Biochemist: The target is the cell division protein SepF from an unclassified Acaryochloris, possibly just one domain of it: MNNLIPIHDLACEIVLSYPNTFAEAAIDAQALKKGQLLLVSLGNLPYESAQRITDFLAGSTHSLMGQVREIGNGVYLFAPPSISILTFTRKSGHSRRVDNLGECLHDTKTPSNLYYRTEG

The starting design is a 93-residue minibinder: QKKKKEEEEEEEEEEELLFFRRLLFISKFGRRLAKESGKIHFEGNRIILKFPSMSSFEYYADEMIRKFAKENPEEFEEFLKEFERVRRRLRRQ

Here is the predicted structure of the unmutated complex.
């Protein structure tokens, strides 16, 4: 019996954001630094405004080695490197997977406010 | 044995699609539902949801979806149609 806890079963914080301005979206980038999942709805914005916000948040996410996924209908998921989006896409393994961008800045000792389980 | 492999891959794809459906639903209707319920903290244009696990998020989202569908059947049907179009595009990539 192993004591590993899959990353998707750890505590998580999800920030749902409906920014109307770039300034509001820029504040959302702070969620990524806190290790929060950031879910941003841009479907009600003009295309150019949504694109500017998306580019900014994607760049912020990539600079932290996180992942960006377009979910659909102007909704985007920005994930910090500590949280892998649906890590079980491999054949029957229990390993966690993080995009290549998420591994270069892996800080294994930085306090993140995420709780973690020591082996029990 | 080959069937088990294909079934596992199909289950993983369905779980991913269900996860995205939950996220899409919450993103579209979560602000409105949070106002009605009083259980979720607003911070301006942001809602912060804290879960002890991803499984608890899934349970919460599914409960909100079920309640929404019962109370807003026509709106929920529109959402399902939109998600089906997104789902088809995702699967063809």
């Amino acid at each position: 019996m192993n004591n590993l806890i899959p990353i998707h079963d750890l505590a998580c914080e999800i920030v749902l954001s409906y920014p109307n301005t770039f300034a509001e979206a820029a504040i959302d980038a702070q969620a990524l630094k806190k290790g929060q999942l950031l879910l941003v709805s841009l479907g009600n914005l003009p295309y150019e405004s949504a694109q500017r916000i998306t580019d900014f948040l994607a760049g912020s996410t990539h600079s932290l080695m996180g992942q960006v996924r377009e979910i659909g209908n102007g909704v985007y998921l920005f994930a910090p490197p500590s949280i892998s989006i649906l890590t079980f896409t491999r054949k029957s393994g229990h390993s966690r997977r993080v995009d290549n961008l998420g591994e270069c800045l892996h800080d294994t000792k930085t306090p993140s406010n995420l709780y973690y389980r020591t082996e029990g | 044995q080959k069937k088990k492999k294909e079934e596992e891959e199909e289950e993983e794809e369905e779980e991913e699609l269900l996860f995205f459906r939950r996220l899409l639903f919450i993103s579209k209707f979560g602000r409105r539902l949070a106002k009605e319920s009083g259980k979720i903290h607003f911070e301006g244009n942001r809602i912060i949801l804290k879960f002890p696990s991803m499984s608890s998020f899934e349970y919460y989202a599914d409960e909100m979806i079920r309640k929404f569908a019962k109370e807003n059947p026509e709106e929920f049907e529109e959402f399902l149609k939109e998600f089906e179009r997104v789902r088809r595009r995702l699967r063809r990539q």

How does it sit on the target?

Structural biologist: Every structure and binding change here is computed rather than measured, reflecting how a prediction model rates each variant's interface. Binder residues 45 to 52 run alongside a target strand, making backbone hydrogen bonds with the target's Tyr18, Leu16, Ile14, Cys12 and Ala11. The binder's first helix lays Phe20, Leu23 and Ser27 over a hydrophobic patch formed by target Leu39, Ile71, Val75 and Leu77. Its second helix meets target Asp9, Cys12 and Ile14, and its third reaches target Gly72.

Biochemist: Binder Leu23, in the first helix, rests against target Leu39, Ile71 and Leu77. Does Leu23→Asn cost us anything in binding?

Structural biologist: Yes, much of the predicted binding is lost. Asn23 finds no stable partner, and the binder sits differently. A polar amide probably cannot be buried comfortably among those hydrocarbon side chains.

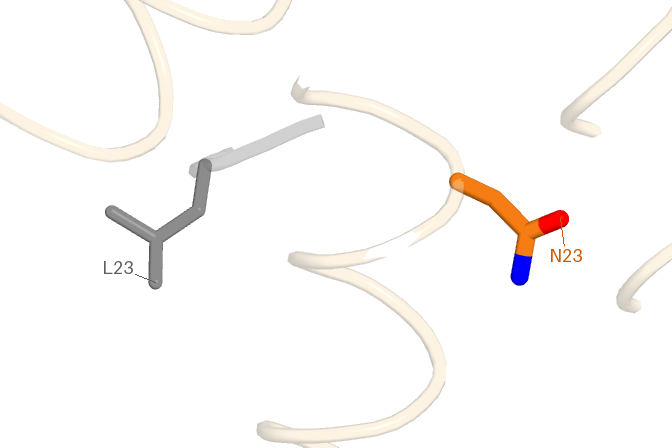
Leu23→Asn, with the old side chain gray and the new one orange; target residues, blue in close-ups, are too distant to appear here. In every panel, a dashed line is a polar contact in that particular model; only those that persist from model to model count as bonds in the text.

Biochemist: Binder Phe19, a turn earlier, only grazes target Leu77. Could Phe19→Pro cost the binder some of its grip?

Structural biologist: Yes, the modelled grip loosens sharply. The binder takes a different pose, with no lasting contact from Pro19. Proline lacks the backbone NH that a helix needs, so distortion of this helix is the likely cause.

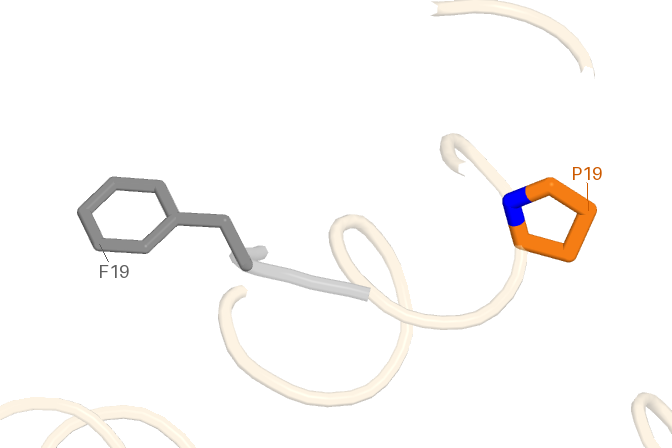
Phe19→Pro, with the old binder overlaid on the new pose and no target residue in range.

Biochemist: Gly30, further along that helix, has no stable target contact. How does predicted affinity change with Gly30→Arg?

Structural biologist: Predicted affinity falls. Arg30 finds no partner either, yet the pose changes. The contacts don't explain this, though a long, charged side chain may be hard to accommodate here.

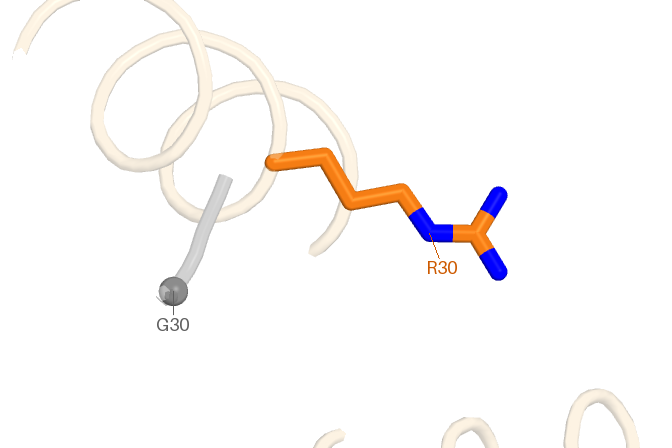
Gly30→Arg, with no target residue near enough to draw.

Biochemist: Binder Ser53, in the loop after the strand, lies against target Asp9. Is it true that Ser53→Trp would leave binding unaffected?

Structural biologist: No, binding is predicted to drop steeply. The binder cannot be placed reliably, so any new contacts are uncertain. The bulky indole may be too much for this loop.

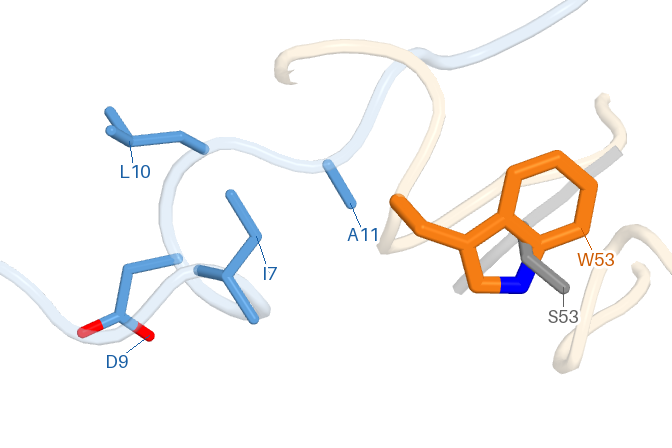
Ser53→Trp, with target Ile7, Asp9, Leu10 and Ala11.

Biochemist: Leu24, in the binder's first helix, brushes target Ile71, Gly72, Asn73 and Val75. Is binding preserved with Leu24→Lys?

Structural biologist: No, predicted binding is greatly reduced. Lys24 holds no contact, and the binder lies differently. Even a light touch on this largely nonpolar surface seems to leave little tolerance for charge.

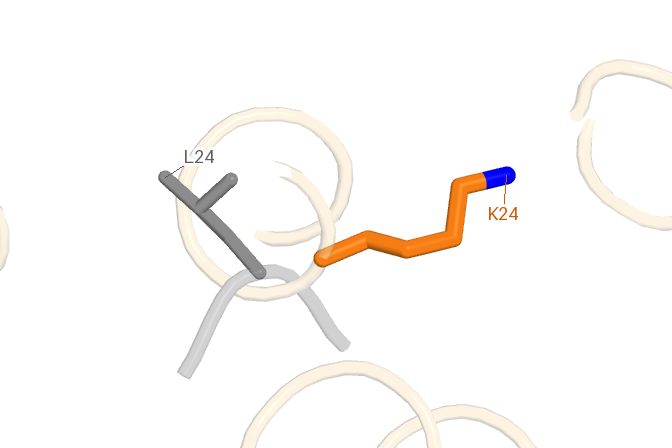
Leu24→Lys, with no target residue in range.

Biochemist: Glu82, in the binder's third helix, just reaches target Asn73. Does the Glu82→Asp variant lose affinity?

Structural biologist: No, predicted affinity is preserved. Asp82 still grazes target Asn73, and a shift brings binder Phe19 onto target Phe88. The shorter acid apparently serves as well, but without a gain it isn't kept.

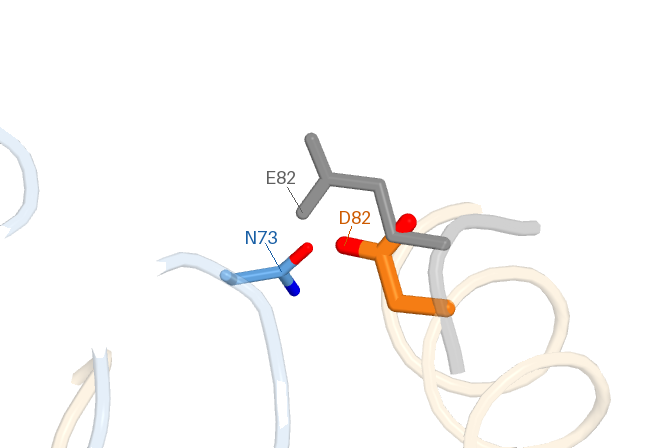
Glu82→Asp, beside target Asn73.

Biochemist: Binder Glu9, early in the first helix, has no regular target partner. Does Glu9→Asp cost us anything?

Structural biologist: No cost; predicted binding holds. Asp9 brushes target Ser92, and binder Leu24 settles against target Ile71 as the pose shifts. Neither seems to add much, and Glu9 stays.

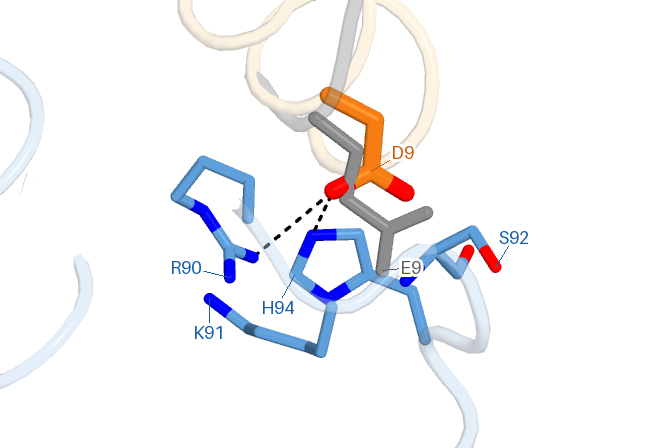
Glu9→Asp, with target Arg90, Lys91, Ser92 and His94.

Biochemist: Its neighbor Glu8 also lacks a stable contact. Could Glu8→Ser loosen the grip?

Structural biologist: No, the modelled grip stays about as before. The pose shifts, but Ser8 remains unengaged, suggesting that this position contributes little to the interface.

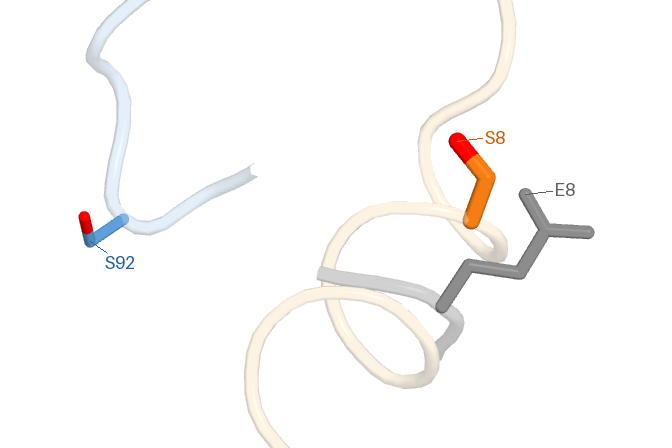
Glu8→Ser, with target Ser92.

Biochemist: Back at the binder's unengaged Glu9, describe the change in predicted affinity from Glu9→Met.

Structural biologist: Predicted affinity holds steady. Met9 makes no lasting contact, though binder Leu24 again shifts onto target Ile71. With acidic and nonpolar side chains equivalent, the position looks peripheral. The working design is still the starting sequence.

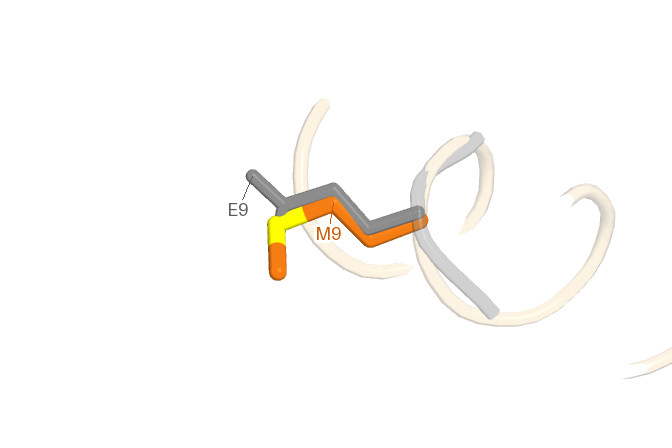
Glu9→Met, with no target residue close enough to show.

Biochemist: Binder Val86, in the third helix, sits on target Gly72. Would Val86→Thr leave binding unaffected?

Structural biologist: No, binding is expected to rise, and Thr86 enters the working design. It stays on target Gly72, while a shift brings binder Leu24 against that glycine and binder Leu90 against target Glu70. Threonine keeps valine's compact, branched shape and adds a hydroxyl, which may suit the accessible backbone around a glycine.

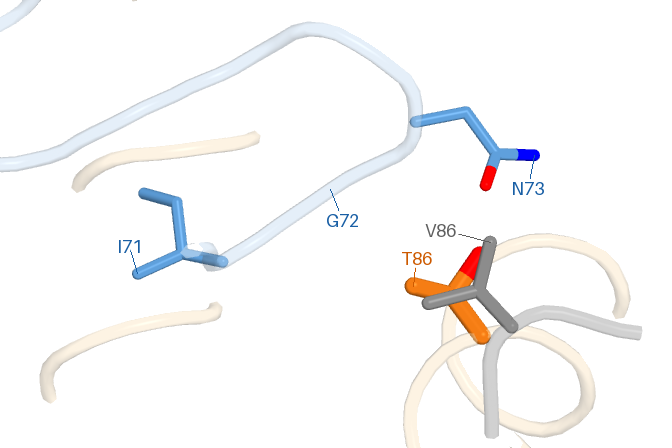
Val86→Thr, with target Ile71, Gly72 and Asn73.

Biochemist: Lys50, on the binder's strand, lies against target Glu13. Is binding preserved in the Lys50→Asn step?

Structural biologist: No, predicted binding is reduced. Asn50 still meets target Glu13. Binder Leu24 and Leu49 gain packing, but binder Ser27 leaves target Leu39. A long, positive side chain plausibly complements the glutamate better, although no salt bridge is modelled.

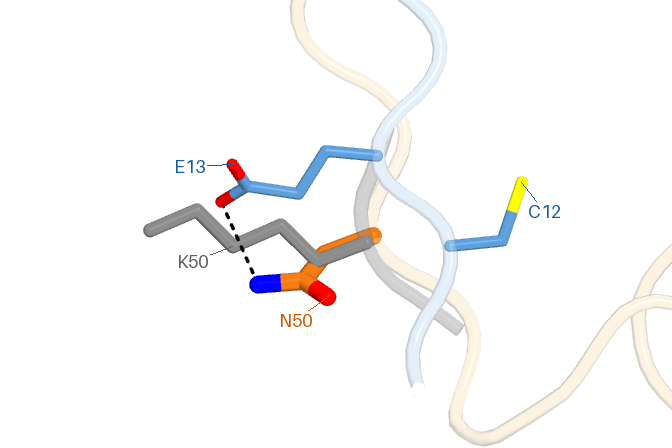
Lys50→Asn, with target Cys12 and Glu13.

Biochemist: Arg46, on the same strand, touches target Ser17 and forms a salt bridge with target Asp28. Does the Arg46→His variant lose affinity?

Structural biologist: No, it gains predicted affinity, and His46 joins Thr86 in the working design. Histidine hydrogen-bonds to target Asp28. As the pose shifts, binder Phe19 and Met54 meet target Phe88, and binder Leu23 meets target Ile14. The shorter side chain may let the binder seat better, outweighing the lost salt bridge.

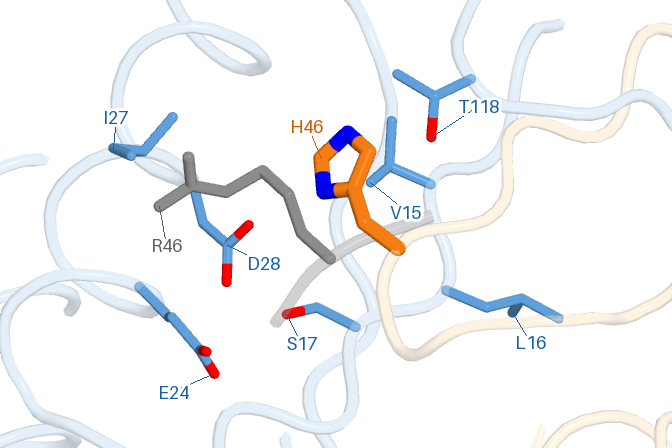
Arg46→His, with target residues including Val15, Ser17, Glu24 and Asp28.

Biochemist: With binder His46 now hydrogen-bonded to target Asp28, does His46→Gln cost us anything?

Structural biologist: Yes, predicted binding weakens, so His46 stays. Gln46 keeps that bond and adds contact with target Val15, while binder Ile47 meets target Leu16. The contacts don't account for the loss; perhaps the ring holds its position better than a flexible glutamine or arginine.

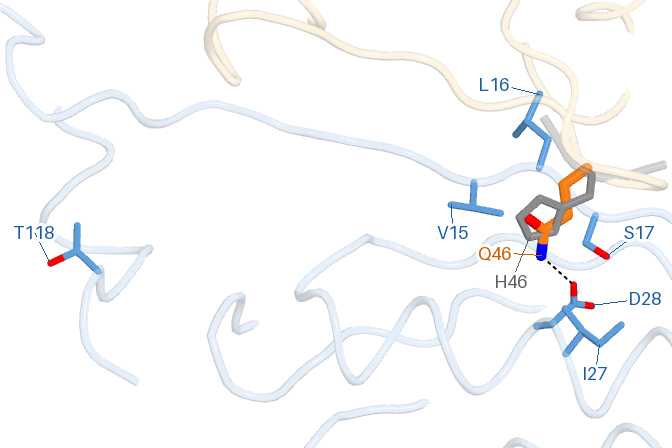
His46→Gln, with target residues including Val15, Ser17 and Asp28.

Biochemist: Phe20, in the binder's first helix, nestles against target Arg69, Ile71 and Ile85. Could Phe20→Tyr cost some grip?

Structural biologist: Yes, the predicted grip loosens greatly. Tyr20 keeps target Arg69 and Ile71 but loses Ile85. Binder Glu13 and Glu16 gain contacts, while binder Phe19 and Leu23 lose packing and His46 loses its hydrogen bond. The added hydroxyl probably fits poorly here and displaces the binder.

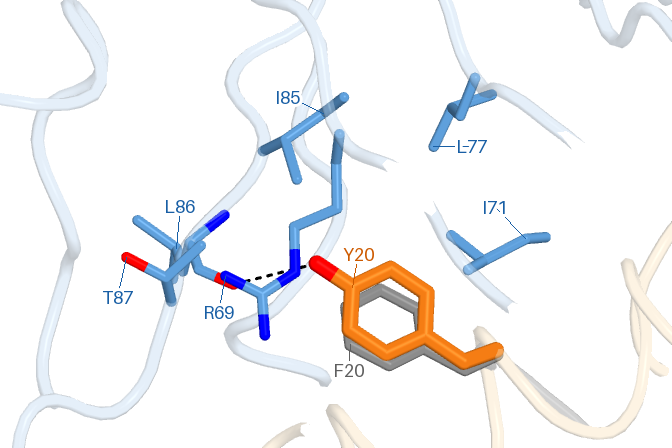
Phe20→Tyr, with target residues including Arg69, Ile71, Leu77 and Ile85.

Biochemist: Binder Phe57, in the second helix, rests on target Ile14. Describe what Phe57→Tyr does to predicted affinity.

Structural biologist: Predicted affinity falls sharply. Tyr57 still touches target Ile14, but binder Leu23 no longer does. Binder Glu16 loses its salt bridge to target Arg69, and binder Phe20 leaves target Ile85, despite new packing by binder Leu24 and Ser27. Again, a hydroxyl in nonpolar surroundings may be responsible.

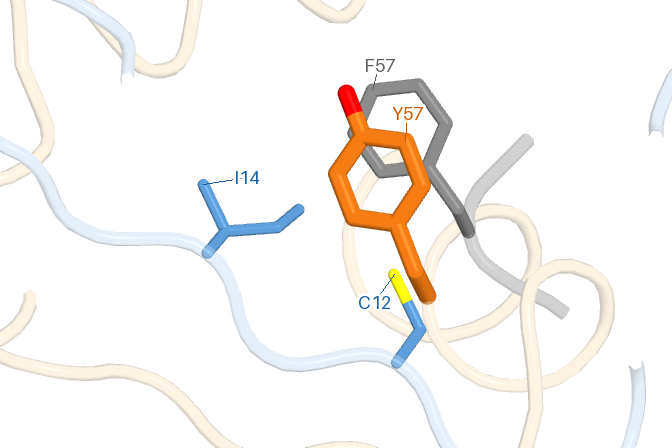
Phe57→Tyr, with target Cys12 and Ile14.

Biochemist: Tyr59, in that same helix, only skims target Lys109. Is it true that Tyr59→Glu would leave binding unaffected?

Structural biologist: No, predicted binding would drop. Glu59 doesn't pair with the lysine or anything else on the target. Binder His46 trades its hydrogen bond for packing, and binder Asn45 and Ser53 lose contacts. The effect looks indirect, perhaps through how the helix is supported.

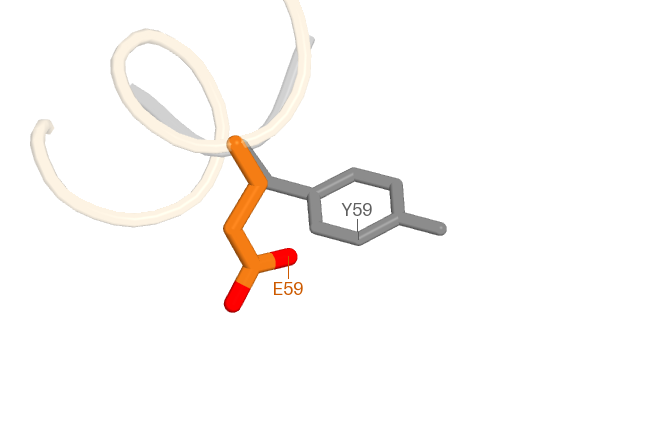
Tyr59→Glu, with no target residue within drawing distance.

Biochemist: The binder's loop residue Ser53 still lies against target Asp9. Is binding preserved with Ser53→Phe?

Structural biologist: No, computed binding is reduced. Phe53 keeps that contact and the binder's strand gains some packing, but binder Glu16, Phe19 and Phe51 lose contacts with target Arg69, Phe88 and Ile14, respectively. Together with the tryptophan step, this suggests that large aromatics suit the loop poorly.

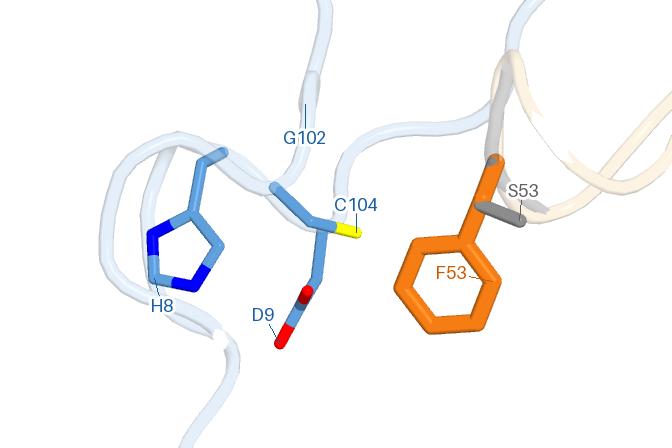
Ser53→Phe, with target His8, Asp9, Gly102 and Cys104.

Biochemist: Binder Thr86 sits on target Gly72. Does the Thr86→Gln variant lose affinity?

Structural biologist: Yes, it loses predicted affinity. Gln86 touches target Gly72 and hydrogen-bonds to target Asn73, with some new packing elsewhere. However, binder Arg87 loses its bond to the backbone of target Glu70, and binder Leu23 and Phe51 come off target Ile14. Compact shape probably matters here as well as polarity.

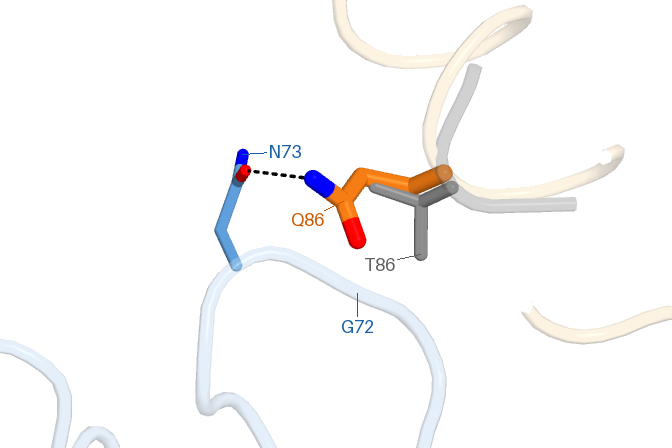
Thr86→Gln, with target Gly72 and Asn73.

Biochemist: Binder Glu82, a turn away, still just reaches target Asn73. Does Glu82→Gln cost us anything in binding?

Structural biologist: Yes, the predicted loss is large. Gln82 grazes the same asparagine. Binder Leu24 moves from target Gly72 to Ile71, binder His46 meets target Ser17, and binder Leu23 leaves target Ile14. Since aspartate is tolerated in the starting design, negative charge may matter, though the local contact doesn't show why.

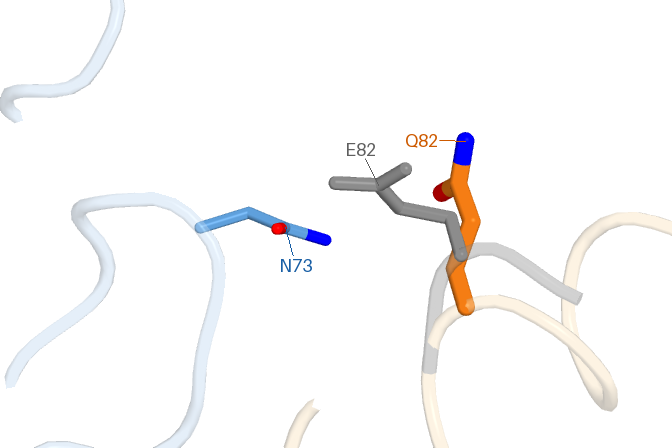
Glu82→Gln, beside target Asn73.

Biochemist: Which design comes out best overall?

Structural biologist: The one carrying Val86→Thr and Arg46→His. Its predicted binding is far better than the starting design's, and its interface is modelled with confidence: QKKKKEEEEEEEEEEELLFFRRLLFISKFGRRLAKESGKIHFEGNHIILKFPSMSSFEYYADEMIRKFAKENPEEFEEFLKEFERTRRRLRRQ

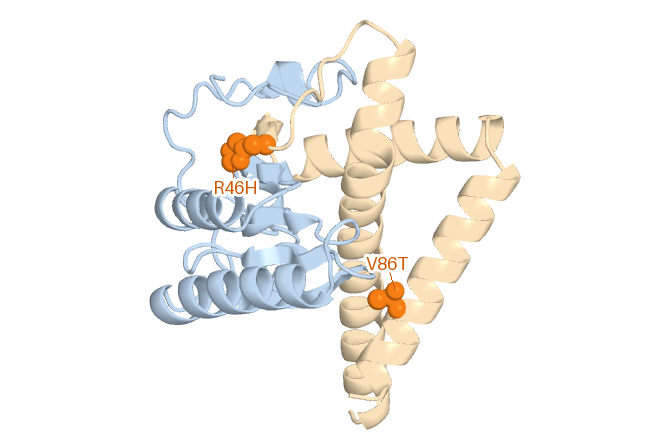
The final complex, with the target pale blue, the binder pale orange, and the side chains of binder His46 and Thr86 as orange spheres.

Biochemist: So what does this target want from a binder?

Structural biologist: The predictions favor backbone pairing from binder Asn45, Ile47, Leu49 and Phe51 to target Tyr18, Leu16, Ile14 and Cys12, with hydrophobic packing alongside. That packing comes from Phe19, Phe20, Leu23 and Leu24 on the binder's unbroken first helix, and Phe57 on its second. Around this core, they favor histidine at binder position 46 facing target Asp28, lysine at 50 beside target Glu13, a small serine at 53, an acid at 82, and compact, polar threonine at 86 against target Gly72. Binder positions 8 and 9 appear permissive.

On the binder, they disfavor proline at 19, polar or charged replacements for the leucines at 23 and 24, tyrosine at 20 or 57, bulk at 30 or 53, and glutamate at 59. They also caution against judging a substitution by its own contacts: glutamine at 46 or 86 touches more of the target than the residue it replaces, yet predicted binding falls.